Client: The target is a DUF302 domain-containing protein: MYLIMPTISAADYSSAETVAKNMLLDPANNLGIQSADVSISTKQVTFNCITHLSVHETGAPLAEFGAFLSGALGTYISIIKAVPEVGDLLIVMKNSDGPTTSTMICPKAWVTGLDLTNENAVNELMLKVFQTMKNA

The starting minibinder is: QANPSILRVRLPTESGPLDVEIDYDEFVENFEDPDEDPEEIIEELAEEEVEELIEDGEIDEEDEEEVEELLYRLFERLLDYYYFFTGGKSVN

Folding the sequences together gives this model.
Amino acid sequence: MYLIMPTISAADYSSAETVAKNMLLDPANNLGIQSADVSISTKQVTFNCITHLSVHETGAPLAEFGAFLSGALGTYISIIKAVPEVGDLLIVMKNSDGPTTSTMICPKAWVTGLDLTNENAVNELMLKVFQTMKNA
Amino acid sequence: QANPSILRVRLPTESGPLDVEIDYDEFVENFEDPDEDPEEIIEELAEEEVEELIEDGEIDEEDEEEVEELLYRLFERLLDYYYFFTGGKSVN
Repeated sequence: MYLIMPTISAADYSSAETVAKNMLLDPANNLGIQSADVSISTKQVTFNCITHLSVHETGAPLAEFGAFLSGALGTYISIIKAVPEVGDLLIVMKNSDGPTTSTMICPKAWVTGLDLTNENAVNELMLKVFQTMKNA
Repeated sequence: QANPSILRVRLPTESGPLDVEIDYDEFVENFEDPDEDPEEIIEELAEEEVEELIEDGEIDEEDEEEVEELLYRLFERLLDYYYFFTGGKSVN
């Protein structure tokens, strides 16, 4: 899978949060996100998302989830490029049609020095992040 | 609208990357009976998949335990994803 990599050009954390939120919600990227809040700090980057994945009970959810994860990780990497001192990523997902909340994490170390043109390295990153998934 | 149900995953084995295909629709059908233990089902599916990979020559028998563990962990997360989508219970 391939990351969706926005360019974030921001002078401060609040500007970066706004750009990242707009990227996550951009219809052209089609990440399946109904709403999103982005919090950026030196301790942690949090994407708090309400996702719209509930309409598919067949293989369609996997394609949309792949797009979601690709976009989220690409946005996180773009935040790091703009604000190098940010912390690890926490993704919080809530399904819009149900009570389930899920989390995934991406330690900053996993993306530091990552060759984004290496499809195997990108695939390994996405699998590692997916493997951190926990439902609450 | 008509998205494929096939998930293609590249597993990082000690012998190198291993490409596997999971039919998500077939996978989730195994969990329709609430009286069956999902962990036992996942173990059985991982054993069956690794046996097929060996029979097809995709992996050697000496890689069996590593690949089975990788598949088991993948299937645990796929079931968690399925439960997130459907509102069911987690295997965690």

Consultant: All structures and binding outcomes here are predictions from modeled complexes, not measurements.

Client: The binder's F84, on helix 3, rests against the target's M93, K94, N95, T100, S102 and M133, and its backbone hydrogen-bonds to N95. F84->W would impair recognition of the target. True?

Consultant: True, predicted recognition is severely impaired. The variant has no reliable bound arrangement. The larger ring may be hard to seat in this version of the binder.

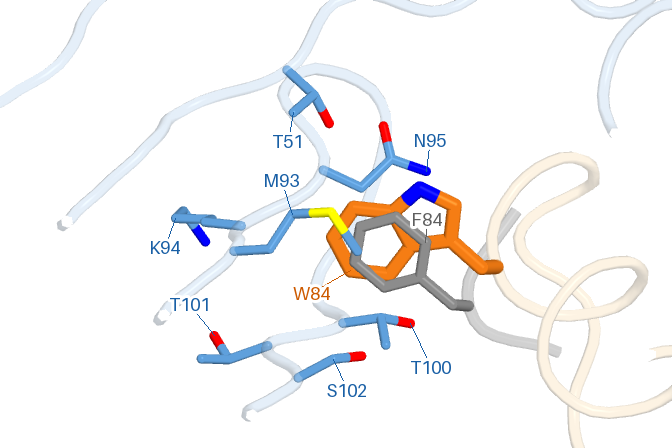
F84->W near the target's M93, N95 and T100, with the old side chain gray, the new one orange and target residues blue. In every panel, a dashed line is a polar contact in that particular model; some don't hold up in repeat predictions, and the text doesn't count them.

Client: The backbone of the binder's D80, also on helix 3, hydrogen-bonds to the target's N135. Is D80->N/F84->W worth pursuing for binding?

Consultant: No, it is predicted to bind far worse, again without a dependable placement. Removing the charge at 80 does not rescue tryptophan here, so the starting design remains the reference.

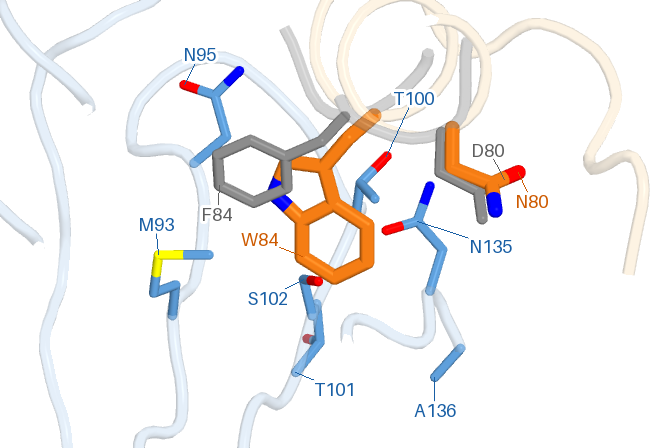
D80->N/F84->W laid onto the earlier design's pose, near the target's M93, N95 and N135.

Client: The binder's P4, in a loop, grazes the target's G59 and A60. Does P4->E leave the target bound more firmly than the reference does?

Consultant: No, about as firmly in the model, so it is not kept. E4 only brushes A60. Elsewhere, the binder's R77 gains a hydrogen bond to the target's M133 backbone, while its R10 loses packing against N120. Position 4 seems too peripheral to matter much.

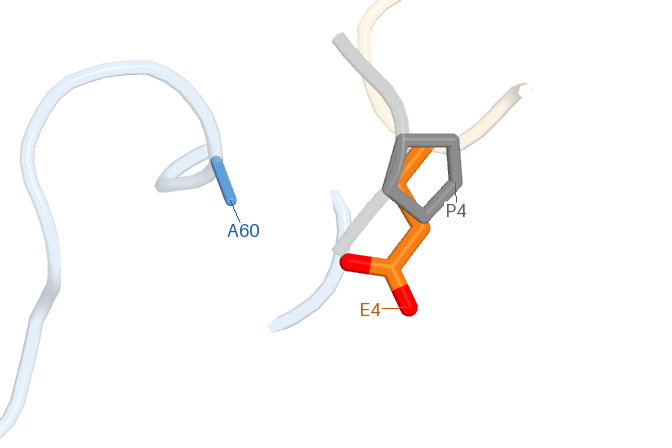
P4->E beside the target's A60.

Client: On helix 3, the binder's R77 lies against the target's F130 and Q131. Its Y81 touches P61, L62, F65, F130 and M133 and hydrogen-bonds to the P61 backbone. With R77->A/Y81->L, is binding tightened or loosened?

Consultant: Tightened, by the look of the prediction, and this becomes the reference. A77 retains both contacts. L81 keeps F65, F130 and M133 but gives up P61, L62 and the hydrogen bond. The binder's D80 now nestles against N135, while its R10 and Y24 lose packing against N120 and L62, respectively. Compact nonpolar side chains may suit this largely hydrophobic patch, though neither substitution can be credited alone.

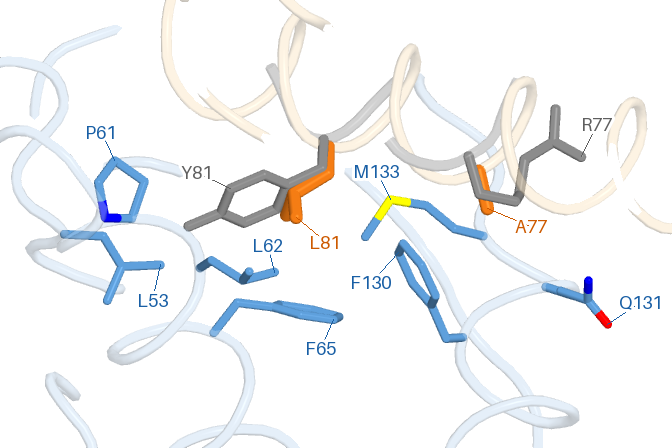
R77->A/Y81->L near the target's F65, F130, Q131 and M133.

Client: The binder's F84 still sits by the target's M93 and N95, and its F85 touches L53, V55 and P61. F84->H/F85->Y would impair recognition. True?

Consultant: True, the predicted loss is large, with no trustworthy complex. Both rings become more polar, which could be costly against nonpolar neighbors. Either substitution might be responsible.

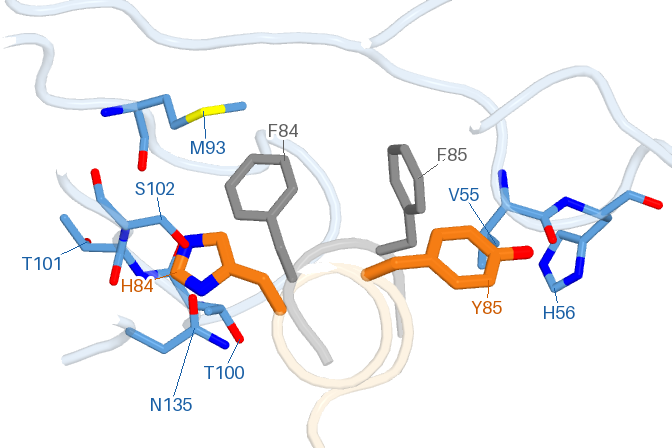
F84->H/F85->Y laid onto the earlier design's pose, near the target's V55, H56 and M93.

Client: The binder's D80 contacts the target's M133 and N135, and its L81 meets F65, F130 and M133. Is D80->A/L81->E worth pursuing?

Consultant: No, computed binding is far worse, and the binder finds no convincing position. Burying glutamate among hydrophobic side chains is a plausible cause, although trimming D80 may contribute.

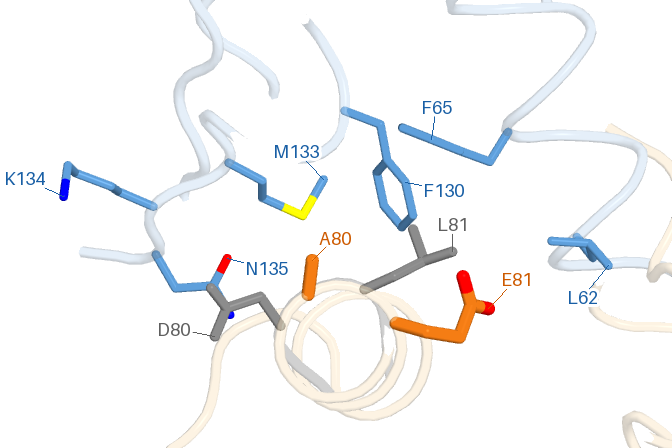
D80->A/L81->E laid onto the earlier design's pose, near the target's F65, F130, M133 and N135.

Client: The binder's loop residue S5 skims the target's G59 and L62, while its F84 occupies the site around M93. I'm curious whether S5->V/F84->Q holds the target more firmly.

Consultant: No, much less firmly, according to the prediction, and the placement is uncertain. Glutamine lacks the broad aromatic face, which seems likelier to matter than the peripheral valine, but the two are not separated.

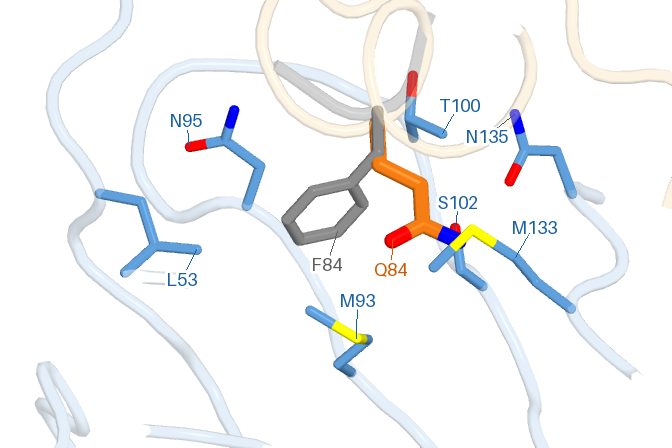
F84->Q laid onto the earlier design's pose, near the target's M93, N95 and T100.

Client: The binder's A77 sits against the target's F130 and Q131. With A77->W, is binding tightened or loosened?

Consultant: Greatly loosened in the model, with no credible bound arrangement. Alanine fits here, and so does the flexible starting arginine, which suggests that a wide, rigid ring cannot bend out of the way.

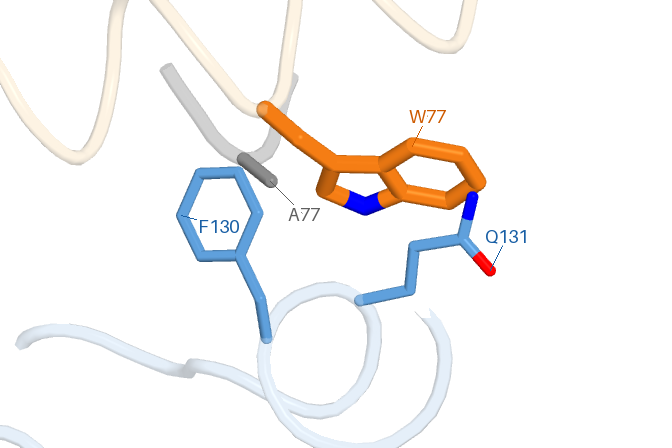
A77->W beside the target's F130 and Q131.

Client: The binder's I6, on strand 1, makes only glancing contact with the target's L62. I6->V would impair recognition. True?

Consultant: Not true; predicted recognition stays about steady, and the reference stands. V6 touches L62 just as lightly, so the missing carbon probably contributes little.

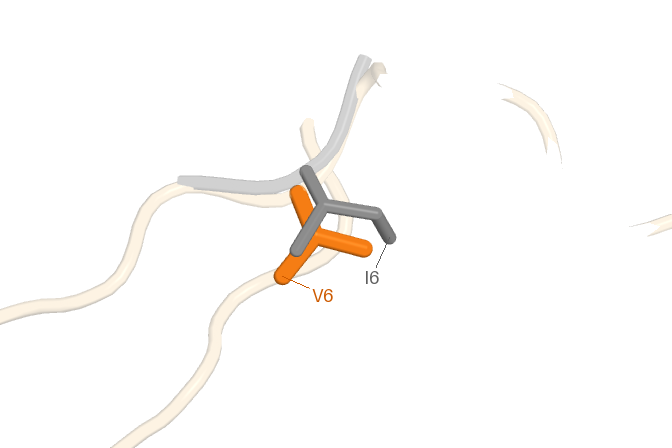
I6->V, with no target residue close enough to be drawn.

Client: The binder's R10, on strand 1, hydrogen-bonds to the target's N120, and its F84 lies against M93 and neighbors. Is R10->L/F84->M worth pursuing?

Consultant: No, it is expected to bind far worse, and no dependable complex emerges. Leucine cannot make that side-chain hydrogen bond, and methionine replaces a flat ring with a flexible chain. Either loss could matter.

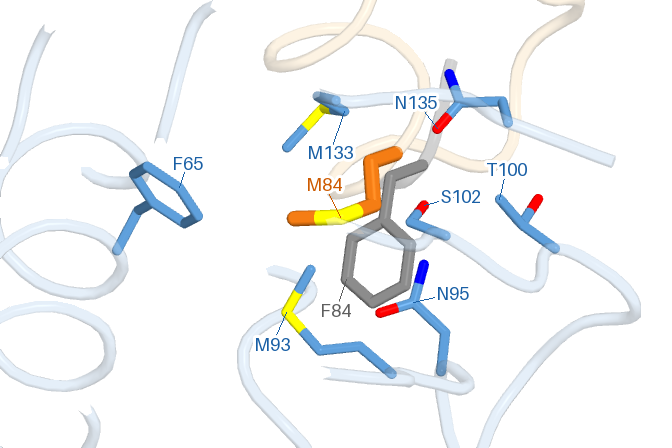
F84->M near the target's M93, N95 and M133.

Client: Take R10 again, with its bond to the target's N120, and the binder's F85, against L53, V55 and P61. Does R10->W/F85->P bind more firmly than the reference?

Consultant: No, far less firmly in the prediction, with its position unresolved. Proline removes the ring at 85 and may distort helix 3, while tryptophan replaces a charged hydrogen-bond donor with a bulky ring. Their effects cannot be disentangled.

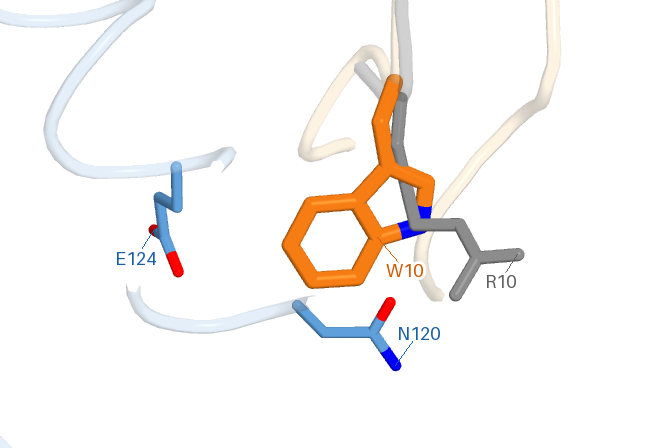
R10->W laid onto the earlier design's pose, near the target's N120 and E124.

Client: The binder's A77 touches the target's F130 and Q131, and its L78 also meets F130. Does A77->G/L78->F tighten or loosen binding?

Consultant: It loosens predicted binding, so it is dropped. G77 only grazes F130, while F78 reaches both L62 and F130. The binder also gains packing from P12 to E124 and from L81 to L62, plus a hydrogen bond from its R10 backbone to N123. These gains do not explain the decline; glycine may weaken the helix, or F78 may fit awkwardly.

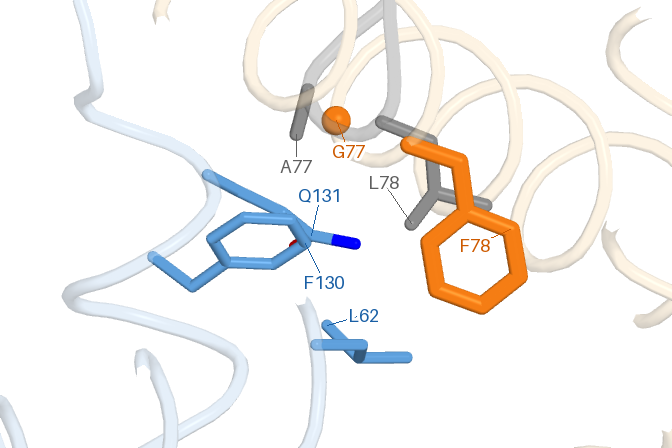
A77->G/L78->F near the target's L62, F130 and Q131.

Client: The binder's L11, on strand 1, hardly reaches the target's L127. L11->F would impair recognition. True?

Consultant: Not true; predicted recognition improves, making this the new reference. F11 settles against L127. The larger nonpolar side chain probably closes a gap beside that target helix.

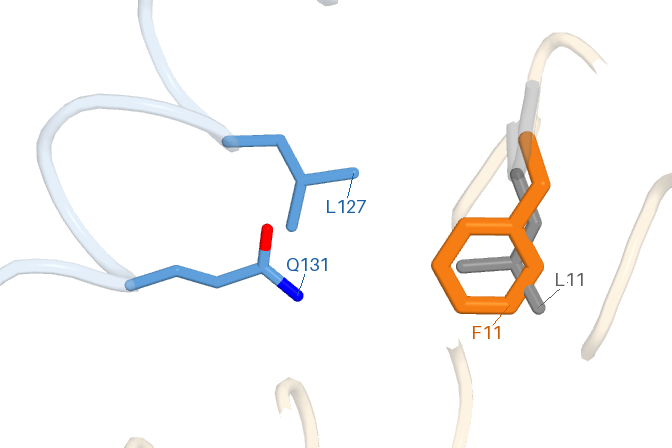
L11->F near the target's L127 and Q131.

Client: In this reference, the binder's F84 contacts the target's M93, K94, N95, T100, S102 and M133. Is F84->W worth pursuing here?

Consultant: No, it is predicted to bind worse, though it now has a defined placement. W84 adds T51 and L53, loses S102, keeps the backbone bond to N95 and hydrogen-bonds to the M93 backbone. The contacts do not account for the setback, and F84 stays.

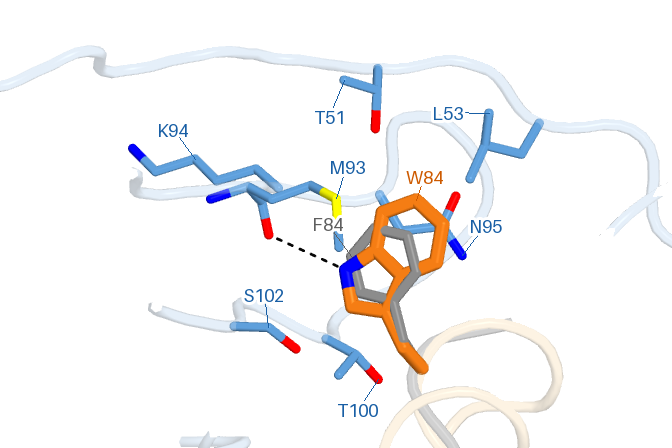
F84->W near the target's T51, L53, M93 and N95.

Client: The binder's D80 still touches the target's M133 and N135, with a backbone bond to the latter. I'd appreciate your insight on whether D80->N/F84->W binds more firmly than this reference.

Consultant: Yes, far more firmly in the prediction, and it becomes the reference. W84 makes the same contacts as in the previous variant. N80 keeps those of D80 and adds a hydrogen bond to the M133 backbone. The binder's Y83 backbone also bonds to T100, while its L7 loses contact with L62.

With W84 present, D80->N makes the difference, plausibly because an amide can donate to a backbone carbonyl and a charged aspartate cannot. The same pair fares badly in the starting design, so its benefit apparently depends on some or all of R77->A/Y81->L/L11->F.

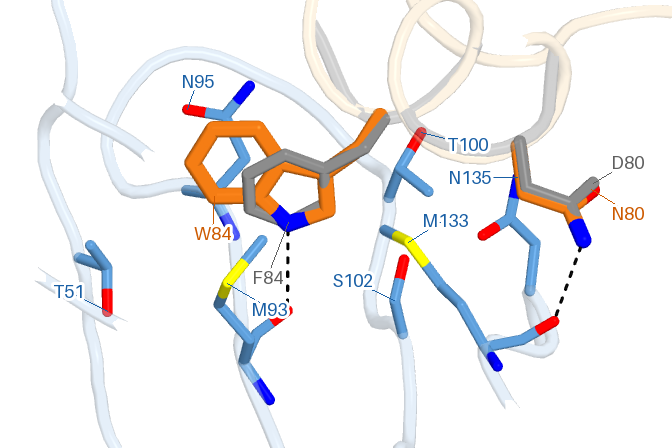
D80->N/F84->W near the target's M93, N95, M133 and N135.

Client: The binder's S5 brushes the target's L62, and its Y24, on helix 1, leans on that same residue. With S5->G/Y24->F, is binding tightened or loosened?

Consultant: Loosened, by the look of the model, so neither is kept. F24 retains L62, and G5 grazes G59 instead. The binder's P12 gains contact with E124, its L70 backbone bonds to Q131, and its W84 bonds to the T100 backbone, while its Y83 loses the bond to T100. The contacts offer no clear cause; a floppier loop or the missing hydroxyl might contribute.

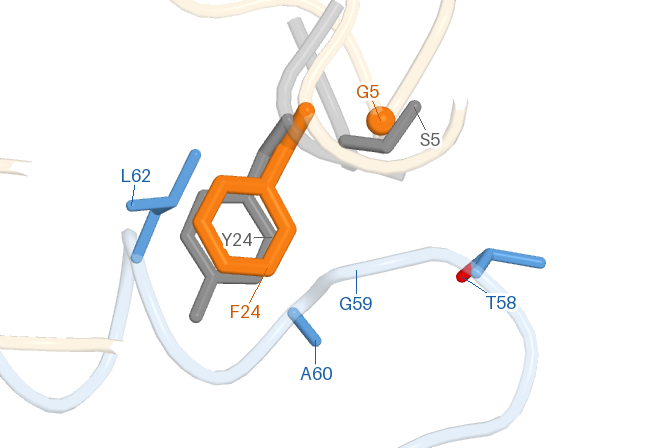
S5->G/Y24->F near the target's T58, G59, A60 and L62.

Client: Which design comes out best overall?

Consultant: The one carrying L11->F/R77->A/D80->N/Y81->L/F84->W. It has a confidently modeled interface and far better predicted binding than the start.

Its sequence is: QANPSILRVRFPTESGPLDVEIDYDEFVENFEDPDEDPEEIIEELAEEEVEELIEDGEIDEEDEEEVEELLYRLFEALLNLYYWFTGGKSVN

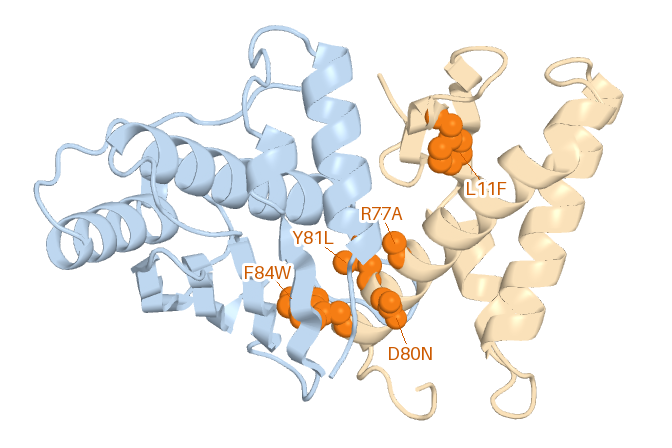
The final complex, with the target pale blue, the binder pale orange and side chains that differ from the start as orange spheres.

Client: What does this target want from a binder?

Consultant: The predictions favor an interface carried by the binder's helix 3. Its small A77 and nonpolar L78 and L81 cover the target's patch around F65, F130 and M133, and its F85 meets L53, V55 and P61. Position 84 favors an aromatic ring by the target's M93 and N95. Tryptophan does best there, but only with the hydrogen-bonding N80 and the earlier retained substitutions. On strand 1, the binder's V9 and larger F11 supply nonpolar contact with L127, while its Y24 covers L62. The substitutions tried at 4 and 6 change little.

The predictions argue against tryptophan at 77. More tentatively, since these come in pairs, they disfavor glycine at 77, negative charge at 81, histidine, glutamine or methionine at 84, and tyrosine or proline at 85. Extra contacts alone do not ensure better predicted binding, so each substitution needs judging alongside its neighbors.